A methionine in a helical stretch of the target touches both the first strand and the helix of the starting binder. The target is an endonuclease/exonuclease/phosphatase domain-containing protein from Ditrysia, possibly just one domain of it, and the binder is a 68-residue minibinder.

Target sequence: MRRPGEGIEERNDYIMFHKGEHTGQKGVGFLIKSKLKKNIMGFEGVSDRIAVVHLKFPGYKKNWAIFQIYAPTEKAGKSEIEYFYESISEAIKPHYNNNIIIMGDFNAQVGERQTGEESSIGKFGHGKRSQNGQKLVEFMMENNLILMNSCFNKKTKSKWTWSSPGAKFKTKLTLL

Starting binder: DDSDSGNVLVRVSPDSDDDERRFLPALARALLRLLEEAARSGSPVETRLRFRRKNGSTIEISIAIYPV

A model of the two together, with the target as the first chain:
């Protein structure tokens, strides 16, 4: 069953899931190769700003919930921003034991890590924190999420160095 | 400039094994690159990620992102 502004479309090479066409706002969605169709456990258009796909990768113990989001801008009212984050948190609850990825435009600048944020923010963040940035940090800490952007030293373009939050381990990435 | 191409947040399951933990940095990097490329090009972008498990088997994941 579909709501207005939500659809699933299959082409030869891809399956498209989308949400958010109701008012001309930007939508959210996924374009997934058809060969991965059997790995898709489900789709959900949570709102015009939040979509999630559930994937089972063979050989992995846990499923992956991948969210695509488009957060309200700094001009939005406080209640709109709060509902956005509450909606994601509620969508996560049934999948607490799964791996969670949330990606997209948060319309937020997190900036440098502050004392007490080491579980969620790596050491490579920079700049000033915005109001939306503070909301994002609070959301990450409440949900035990790591800001992966802050965990890579991008100044070394030929090789990226990765550090976990709290510096528990390092991994060197090479080009795929 | 201050406009982000996007962010990637990850929570690994409390019960994750070593293979899942080793896979995380590679996956996160691939997603960050896809977000940057999608923002720059304005076109759909995709990548493949190959991961070799301890038992020697290989898992291939294809991921595509489209700009809004």
């Amino acid at each position: 069953m579909r709501r207005p502004g939500e659809g699933i479309e299959e082409r030869n090479d891809y399956i498209m899931f989308h949400k958010g066409e109701h008012t001309g706002q930007k939508g959210v969605g996924f374009l997934i190769k058809s060969k991965l169709k059997k790995n898709i456990m489900g789709f959900e258009g949570v709102s015009d700003r939040i979509a999630v796909v559930h994937l089972k990768f063979p050989g992995y113990k846990k499923n992956w919930a991948i969210f695509q989001i488009y957060a309200p801008t700094e001009k939005a009212g406080k209640s709109e921003i709060e509902y956005f984050y509450e909606s994601i948190s509620e969508a996560i609850k049934p999948h607490y034991n799964n791996n969670i990825i949330i990606m997209g435009d948060f319309n937020a600048q997190v900036g440098e890590r502050q004392t007490g944020e080491e579980s969620s923010i790596g050491k490579f963040g920079h700049g000033k924190r915005s109001q939306n940035g503070q909301k994002l940090v609070e959301f990450m800490m409440e949900n035990n999420l790591i800001l992966m952007n802050s965990c890579f030293n991008k100044k070394t373009k030929s090789k990226w160095t990765w550090s976990s939050p709290g510096a528990k381990f390092k991994t060197k990435l090479t080009l795929l | 400039d201050d406009s982000d191409s996007g962010n990637v947040l990850v929570r690994v399951s409390p019960d994750s094994d070593d293979d899942e933990r080793r896979f995380l940095p590679a996956l996160a990097r691939a997603l960050l690159r896809l977000l940057e490329e999608a923002a720059r090009s304005g076109s759909p972008v995709e990548t493949r990620l190959r991961f070799r498990r301890k038992n020697g088997s290989t898992i291939e994941i294809s991921i595509a992102i489209y700009p809004v």

Structures and outcomes here come from predictions of the interface, not from measurements. Each mutant is compared with the working design, the best so far. Mutations are always in the binder.

## Ile61 with Arg33

Helix residue Arg33, which has no steady target contact, changes to Glu, and Ile61, which touches target Phe57 from the third strand, changes to Pro. The mutant scores below the working design. Glu33 grazes target Lys157, and Pro61 loses Phe57. Proline may disrupt the strand, though neither mutation is tested alone.

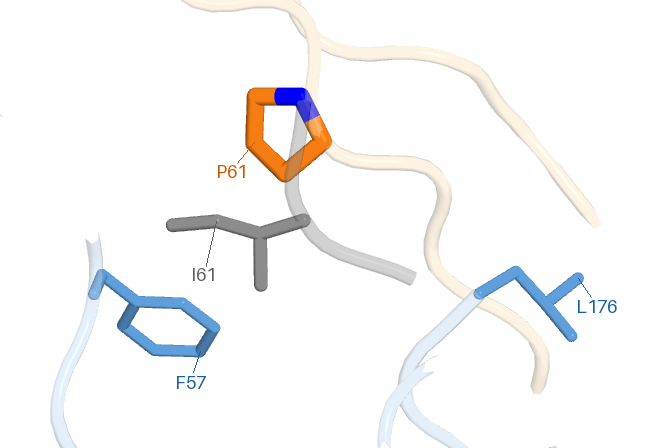
Ile61 to Pro near target Phe57 and Leu176, with the old side chain gray, the new one orange and target residues blue. The close-ups each come from a single predicted structure, whose polar contacts are dashed; the text goes by what most predictions agree on, which may be fewer bonds.

## Ile61 with Phe51

Phe51 to Ile and Ile61 to Phe replace residues touching target Tyr60 and Phe57, respectively. This swap scores below the working design. Phe61 keeps Phe57 and adds target Leu175, but Ile51 only brushes Tyr60. That thinner contact may be the cost, or position 61 may favor isoleucine.

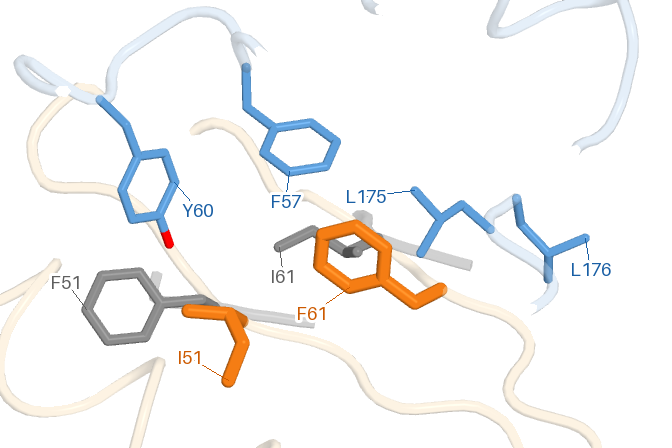
Phe51 to Ile and Ile61 to Phe, with target Phe57, Tyr60 and Leu175.

## Tyrosine at 28

Ala28 to Tyr alters a helix residue resting against target Met148. The mutant scores far below the working design, and its placement becomes uncertain. There is probably no room for a ring here.

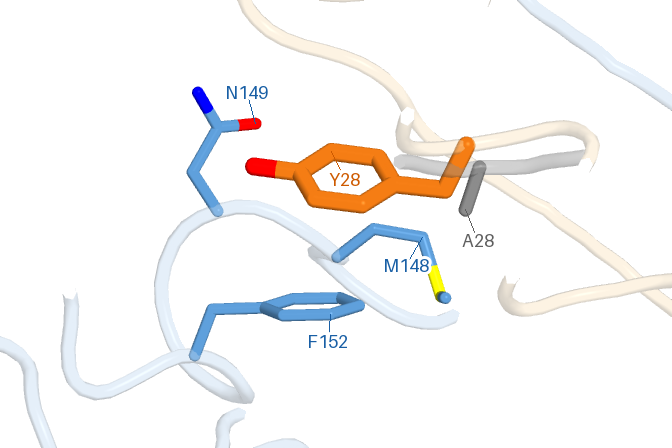
Ala28 to Tyr beside target Met148, Asn149 and Phe152.

## Glutamine at 7

Asn7 to Gln lengthens a first-strand residue that pairs backbones with target Gly104 and touches Phe106, Leu147 and Asn149. The result is level with the working design. Gln7 keeps these contacts and adds hydrogen bonds to the backbone of target Phe106 and Ala108, without evident benefit.

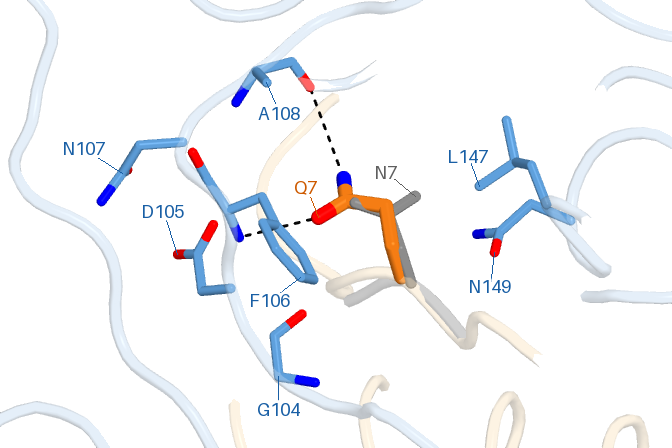
Asn7 to Gln near target Gly104, Phe106 and Ala108.

## Position 29

Arg29 to Lys changes a helix residue lying against target Phe152 and Leu173. The two designs score alike. Lys29 keeps Phe152 and trades Leu173 for target Trp160, so either long, positive side chain seems to serve.

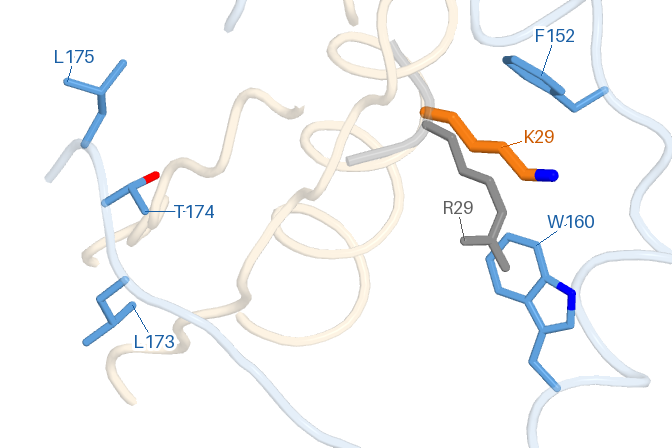
Arg29 to Lys with target Phe152, Trp160 and Leu173.

## Position 59

Ile59, touching target Tyr60 from the third strand, becomes Leu. This mutant also ties with the working design. Leu59 keeps the contact, as might be expected of a similar hydrophobic side chain.

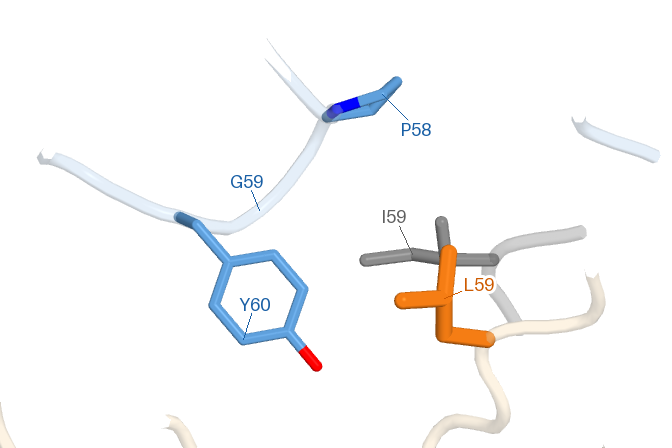
Ile59 to Leu beside target Gly59 and Tyr60.

## Position 47

Thr47 to Tyr falls at a second-strand position without steady target contact. The score hardly moves. Tyr47 only skims target Leu175, probably too little to matter.

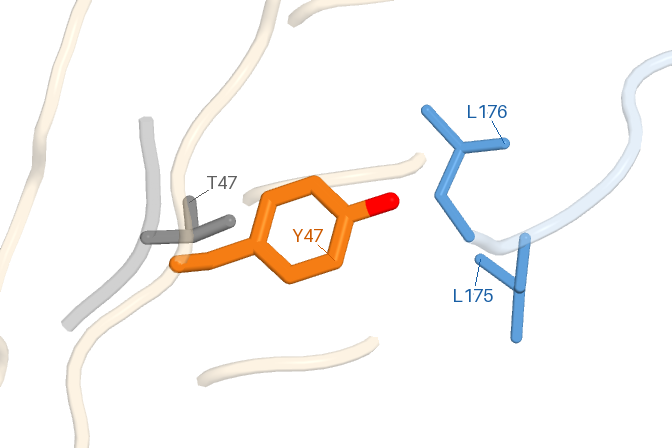
Thr47 to Tyr near target Leu175 and Leu176.

## Phe23 with Ala28

Phe23 to Tyr and Ala28 to Asp change helix residues that touch, respectively, target Tyr60 and Trp64, and target Met148. The pair scores far below the working design and yields no reliable binding geometry. Burying a charge against methionine is a plausible cause, but the added hydroxyl at 23 may contribute.

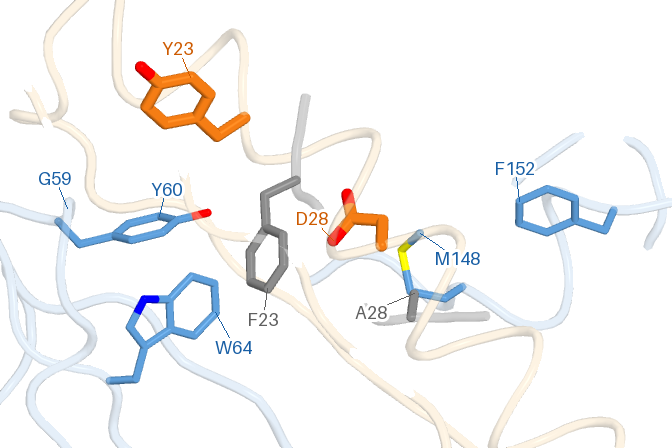
Phe23 to Tyr and Ala28 to Asp, with target Tyr60, Trp64 and Met148.

## Histidine at 28

Ala28 to His again changes the residue facing target Met148. It scores far below the working design, and the binder cannot be placed with confidence. All three replacements tried are larger and more polar than alanine, suggesting a tight, hydrophobic spot.

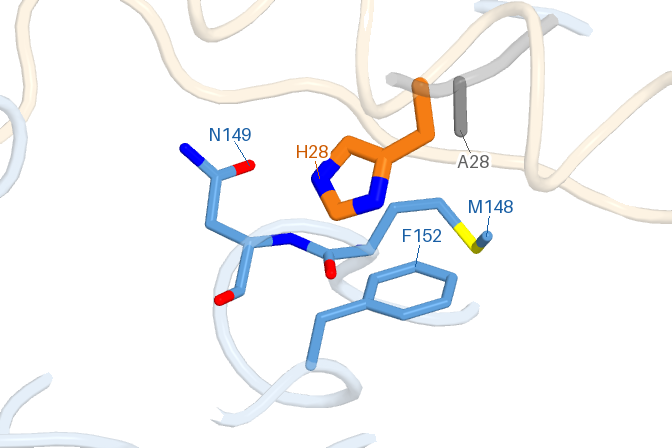
Ala28 to His beside target Met148, Asn149 and Phe152.

## Asn7 with Val10

Asn7 to His is combined with Val10 to Ile in the first strand. Asn7 sits by target Gly104, Phe106, Leu147 and Asn149, while Val10 pairs with target Ile146 and touches Met148. The mutant scores above the working design, and both mutations are kept.

His7 makes the same new hydrogen bonds as Gln7 and also lies against target Ala108 and Leu136. Ile10 retains valine's partners. Fuller packing at either position could explain the gain.

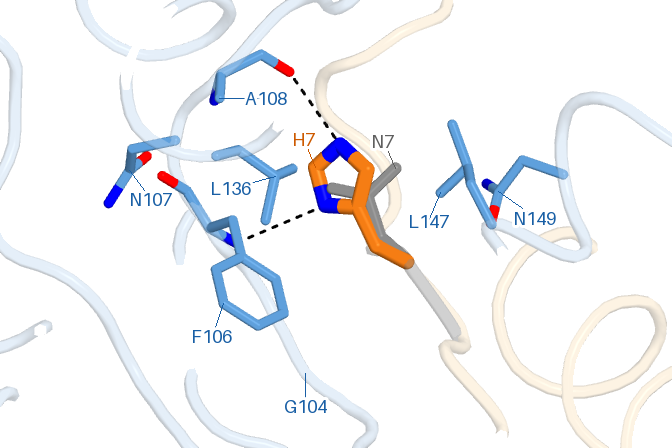
Asn7 to His with target Phe106, Ala108 and Leu136.

## His7, Phe23 and Leu32

His7 to Val, Phe23 to Tyr and Leu32 to Glu come together. His7 occupies the site around target Phe106, Phe23 touches target Phe57, Tyr60 and Trp64, and Leu32 touches target Asn149 and Phe152. The mutant scores far below the working design, with no dependable model of the complex. Valine cannot make histidine's side-chain hydrogen bonds, and the other mutations add polarity at hydrophobic contacts, so any could be responsible.

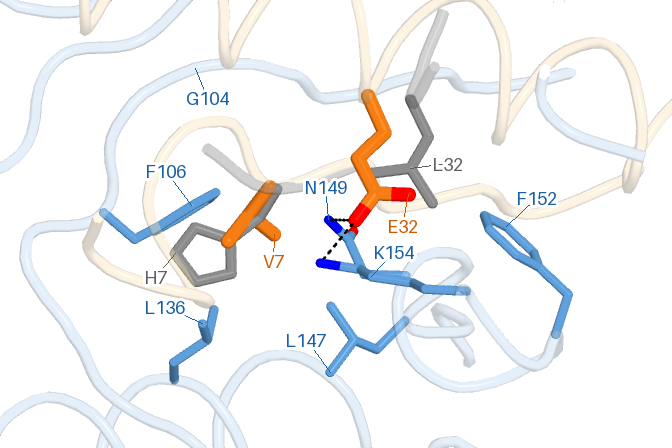
His7 to Val and Leu32 to Glu, with target Phe106, Leu136 and Phe152.

## Position 6

Gly6, whose backbone hydrogen-bonds to target Asn149, becomes Val. This scores above the working design and is carried forward. Val6 keeps the bond and rests against target Asp105, while binder His7 gains a hydrogen bond to Asn149. Valine favors strands, so it probably steadies this segment as well as adding contact.

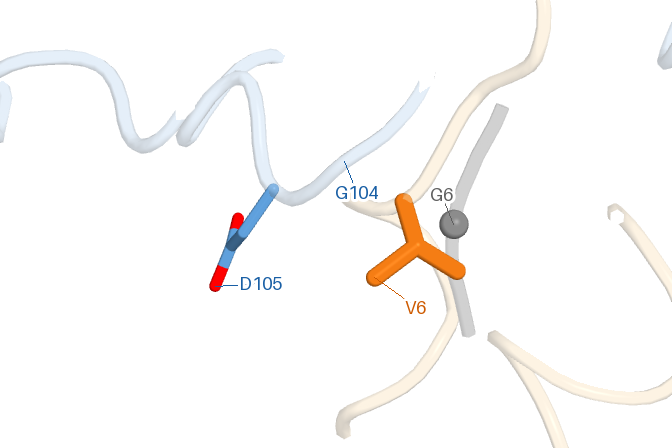
Gly6 to Val beside target Gly104 and Asp105.

## Asp2, Val12 and Tyr66

Asp2 to Pro and Val12 to Pro, both in loops, accompany Tyr66 to Glu in the third strand. Asp2 has no steady contact by now, Val12 grazes target Asn99, and Tyr66 touches target Leu31. The mutant scores above the working design, so all three stay.

Pro2 meets target Trp162, and Pro12 brushes target Asn98 and Asn99. Glu66 pairs backbones with target Lys170 and forms a salt bridge with Lys172. Charge pairing and stiffer loops may both help, but their shares are unknown.

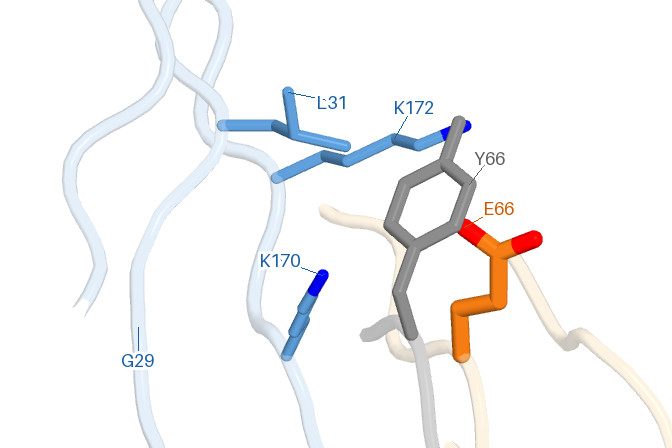
Tyr66 to Glu with target Leu31, Lys170 and Lys172.

## Position 24

Leu24 to Phe enlarges a helix residue touching target Trp64 and Ile101. The mutant scores below the working design. Phe24 keeps both contacts and adds target Asn99 and Ile100, so the contacts do not explain the drop. The ring may crowd the site.

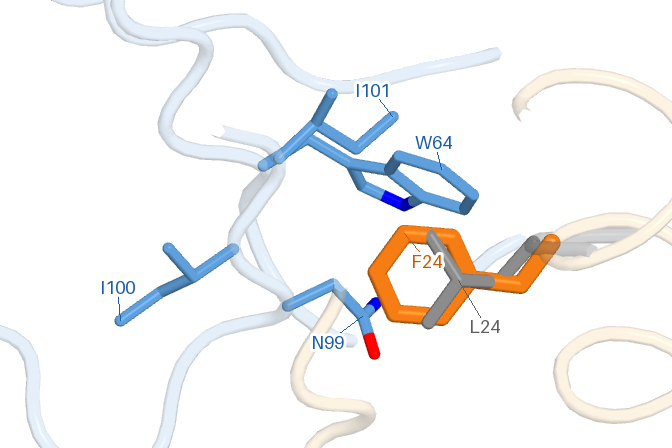
Leu24 to Phe among target Trp64, Asn99, Ile100 and Ile101.

## Position 40

Arg40, which lies against target Trp160 and hydrogen-bonds through its backbone to Ser163, becomes Tyr. The outcome is essentially unchanged. Tyr40 preserves both interactions, suggesting the charge is dispensable.

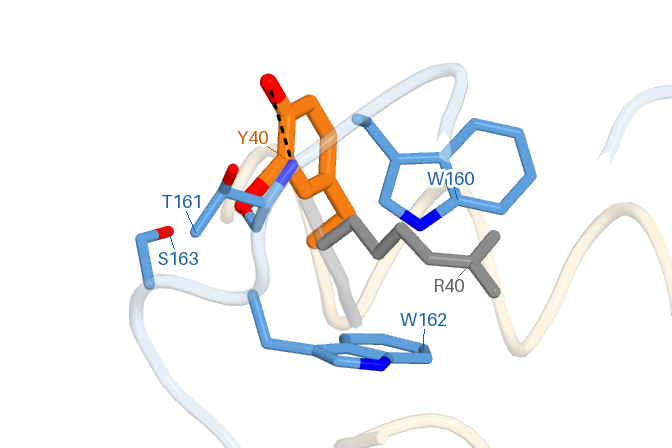
Arg40 to Tyr near target Trp160 and Ser163.

## Position 25

Pro25 to Phe replaces a helix residue that only grazes target Met148. The mutant scores above the working design and takes its place. Phe25 settles against Met148, and binder Asp19 and Arg53 gain contacts with target Tyr60. Aromatic rings suit methionine, and removing proline may also regularize the helix.

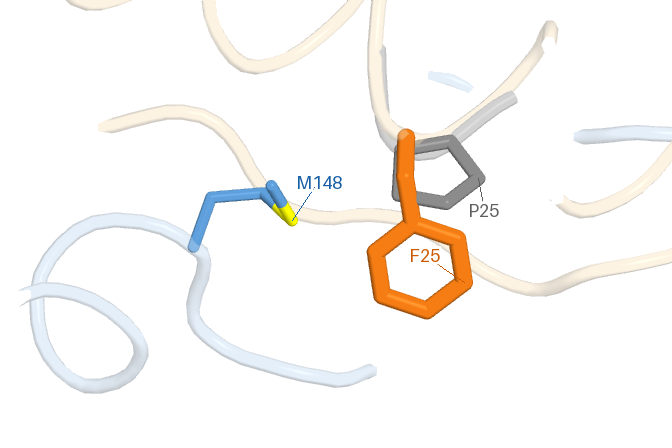
Pro25 to Phe beside target Met148.

## Position 62

Ser62 to His alters a third-strand residue that pairs backbones with target Thr174 and touches Leu176. It scores on a par with the working design and is not kept. His62 holds the pairing but loses Leu176, so the backbone probably matters more here.

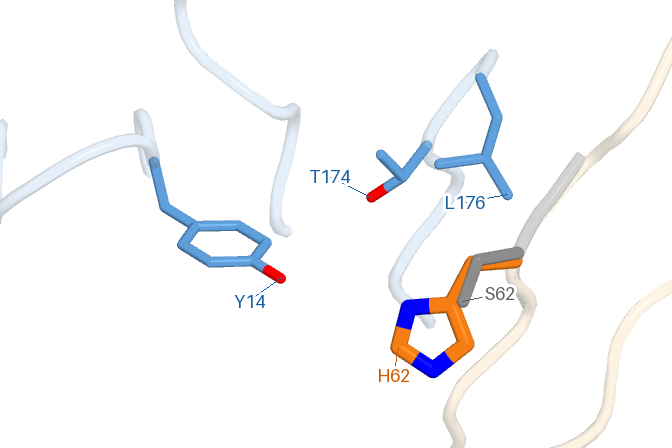
Ser62 to His with target Thr174 and Leu176.

## The resulting design

The best design overall carries Asp2 to Pro, Gly6 to Val, Asn7 to His, Val10 to Ile, Val12 to Pro, Pro25 to Phe and Tyr66 to Glu. It scores far above the start, with a confidently predicted interface.

Final binder: DPSDSVHVLIRPSPDSDDDERRFLFALARALLRLLEEAARSGSPVETRLRFRRKNGSTIEISIAIEPV

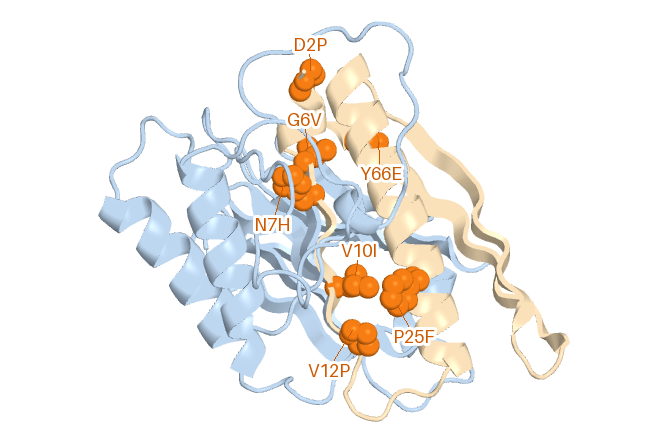
The final complex, with the target pale blue, the binder pale orange and changed side chains as orange spheres.

## What the target wants

The predictions favor two binder strands that pair with target backbone. Positions 7 to 11 run between target Ile100 to Gly104 and Ile146 to Met148, with Val6 just before them, His7 combining packing with hydrogen bonds, and hydrophobic residues at 8 to 10. Positions 60 to 68 follow target Lys168 to Leu176, with acidic Glu66 near Lys172 and Ile61 against Phe57.

On the helix, the models favor small Ala28 and aromatic Phe25 at target Met148, Leu24 at target Trp64 and Ile101, and hydrophobic residues at 23 and 32. Positions 29, 40, 47, 59 and 62 tolerate the substitutions tried.

Above all, the predictions argue against bulk at 28, and less strongly against phenylalanine at 24. Charge at 28 or 32, valine at 7, tyrosine at 23, glutamate at 33, isoleucine at 51, and proline or phenylalanine at 61 are suspect, though each appears only alongside other mutations.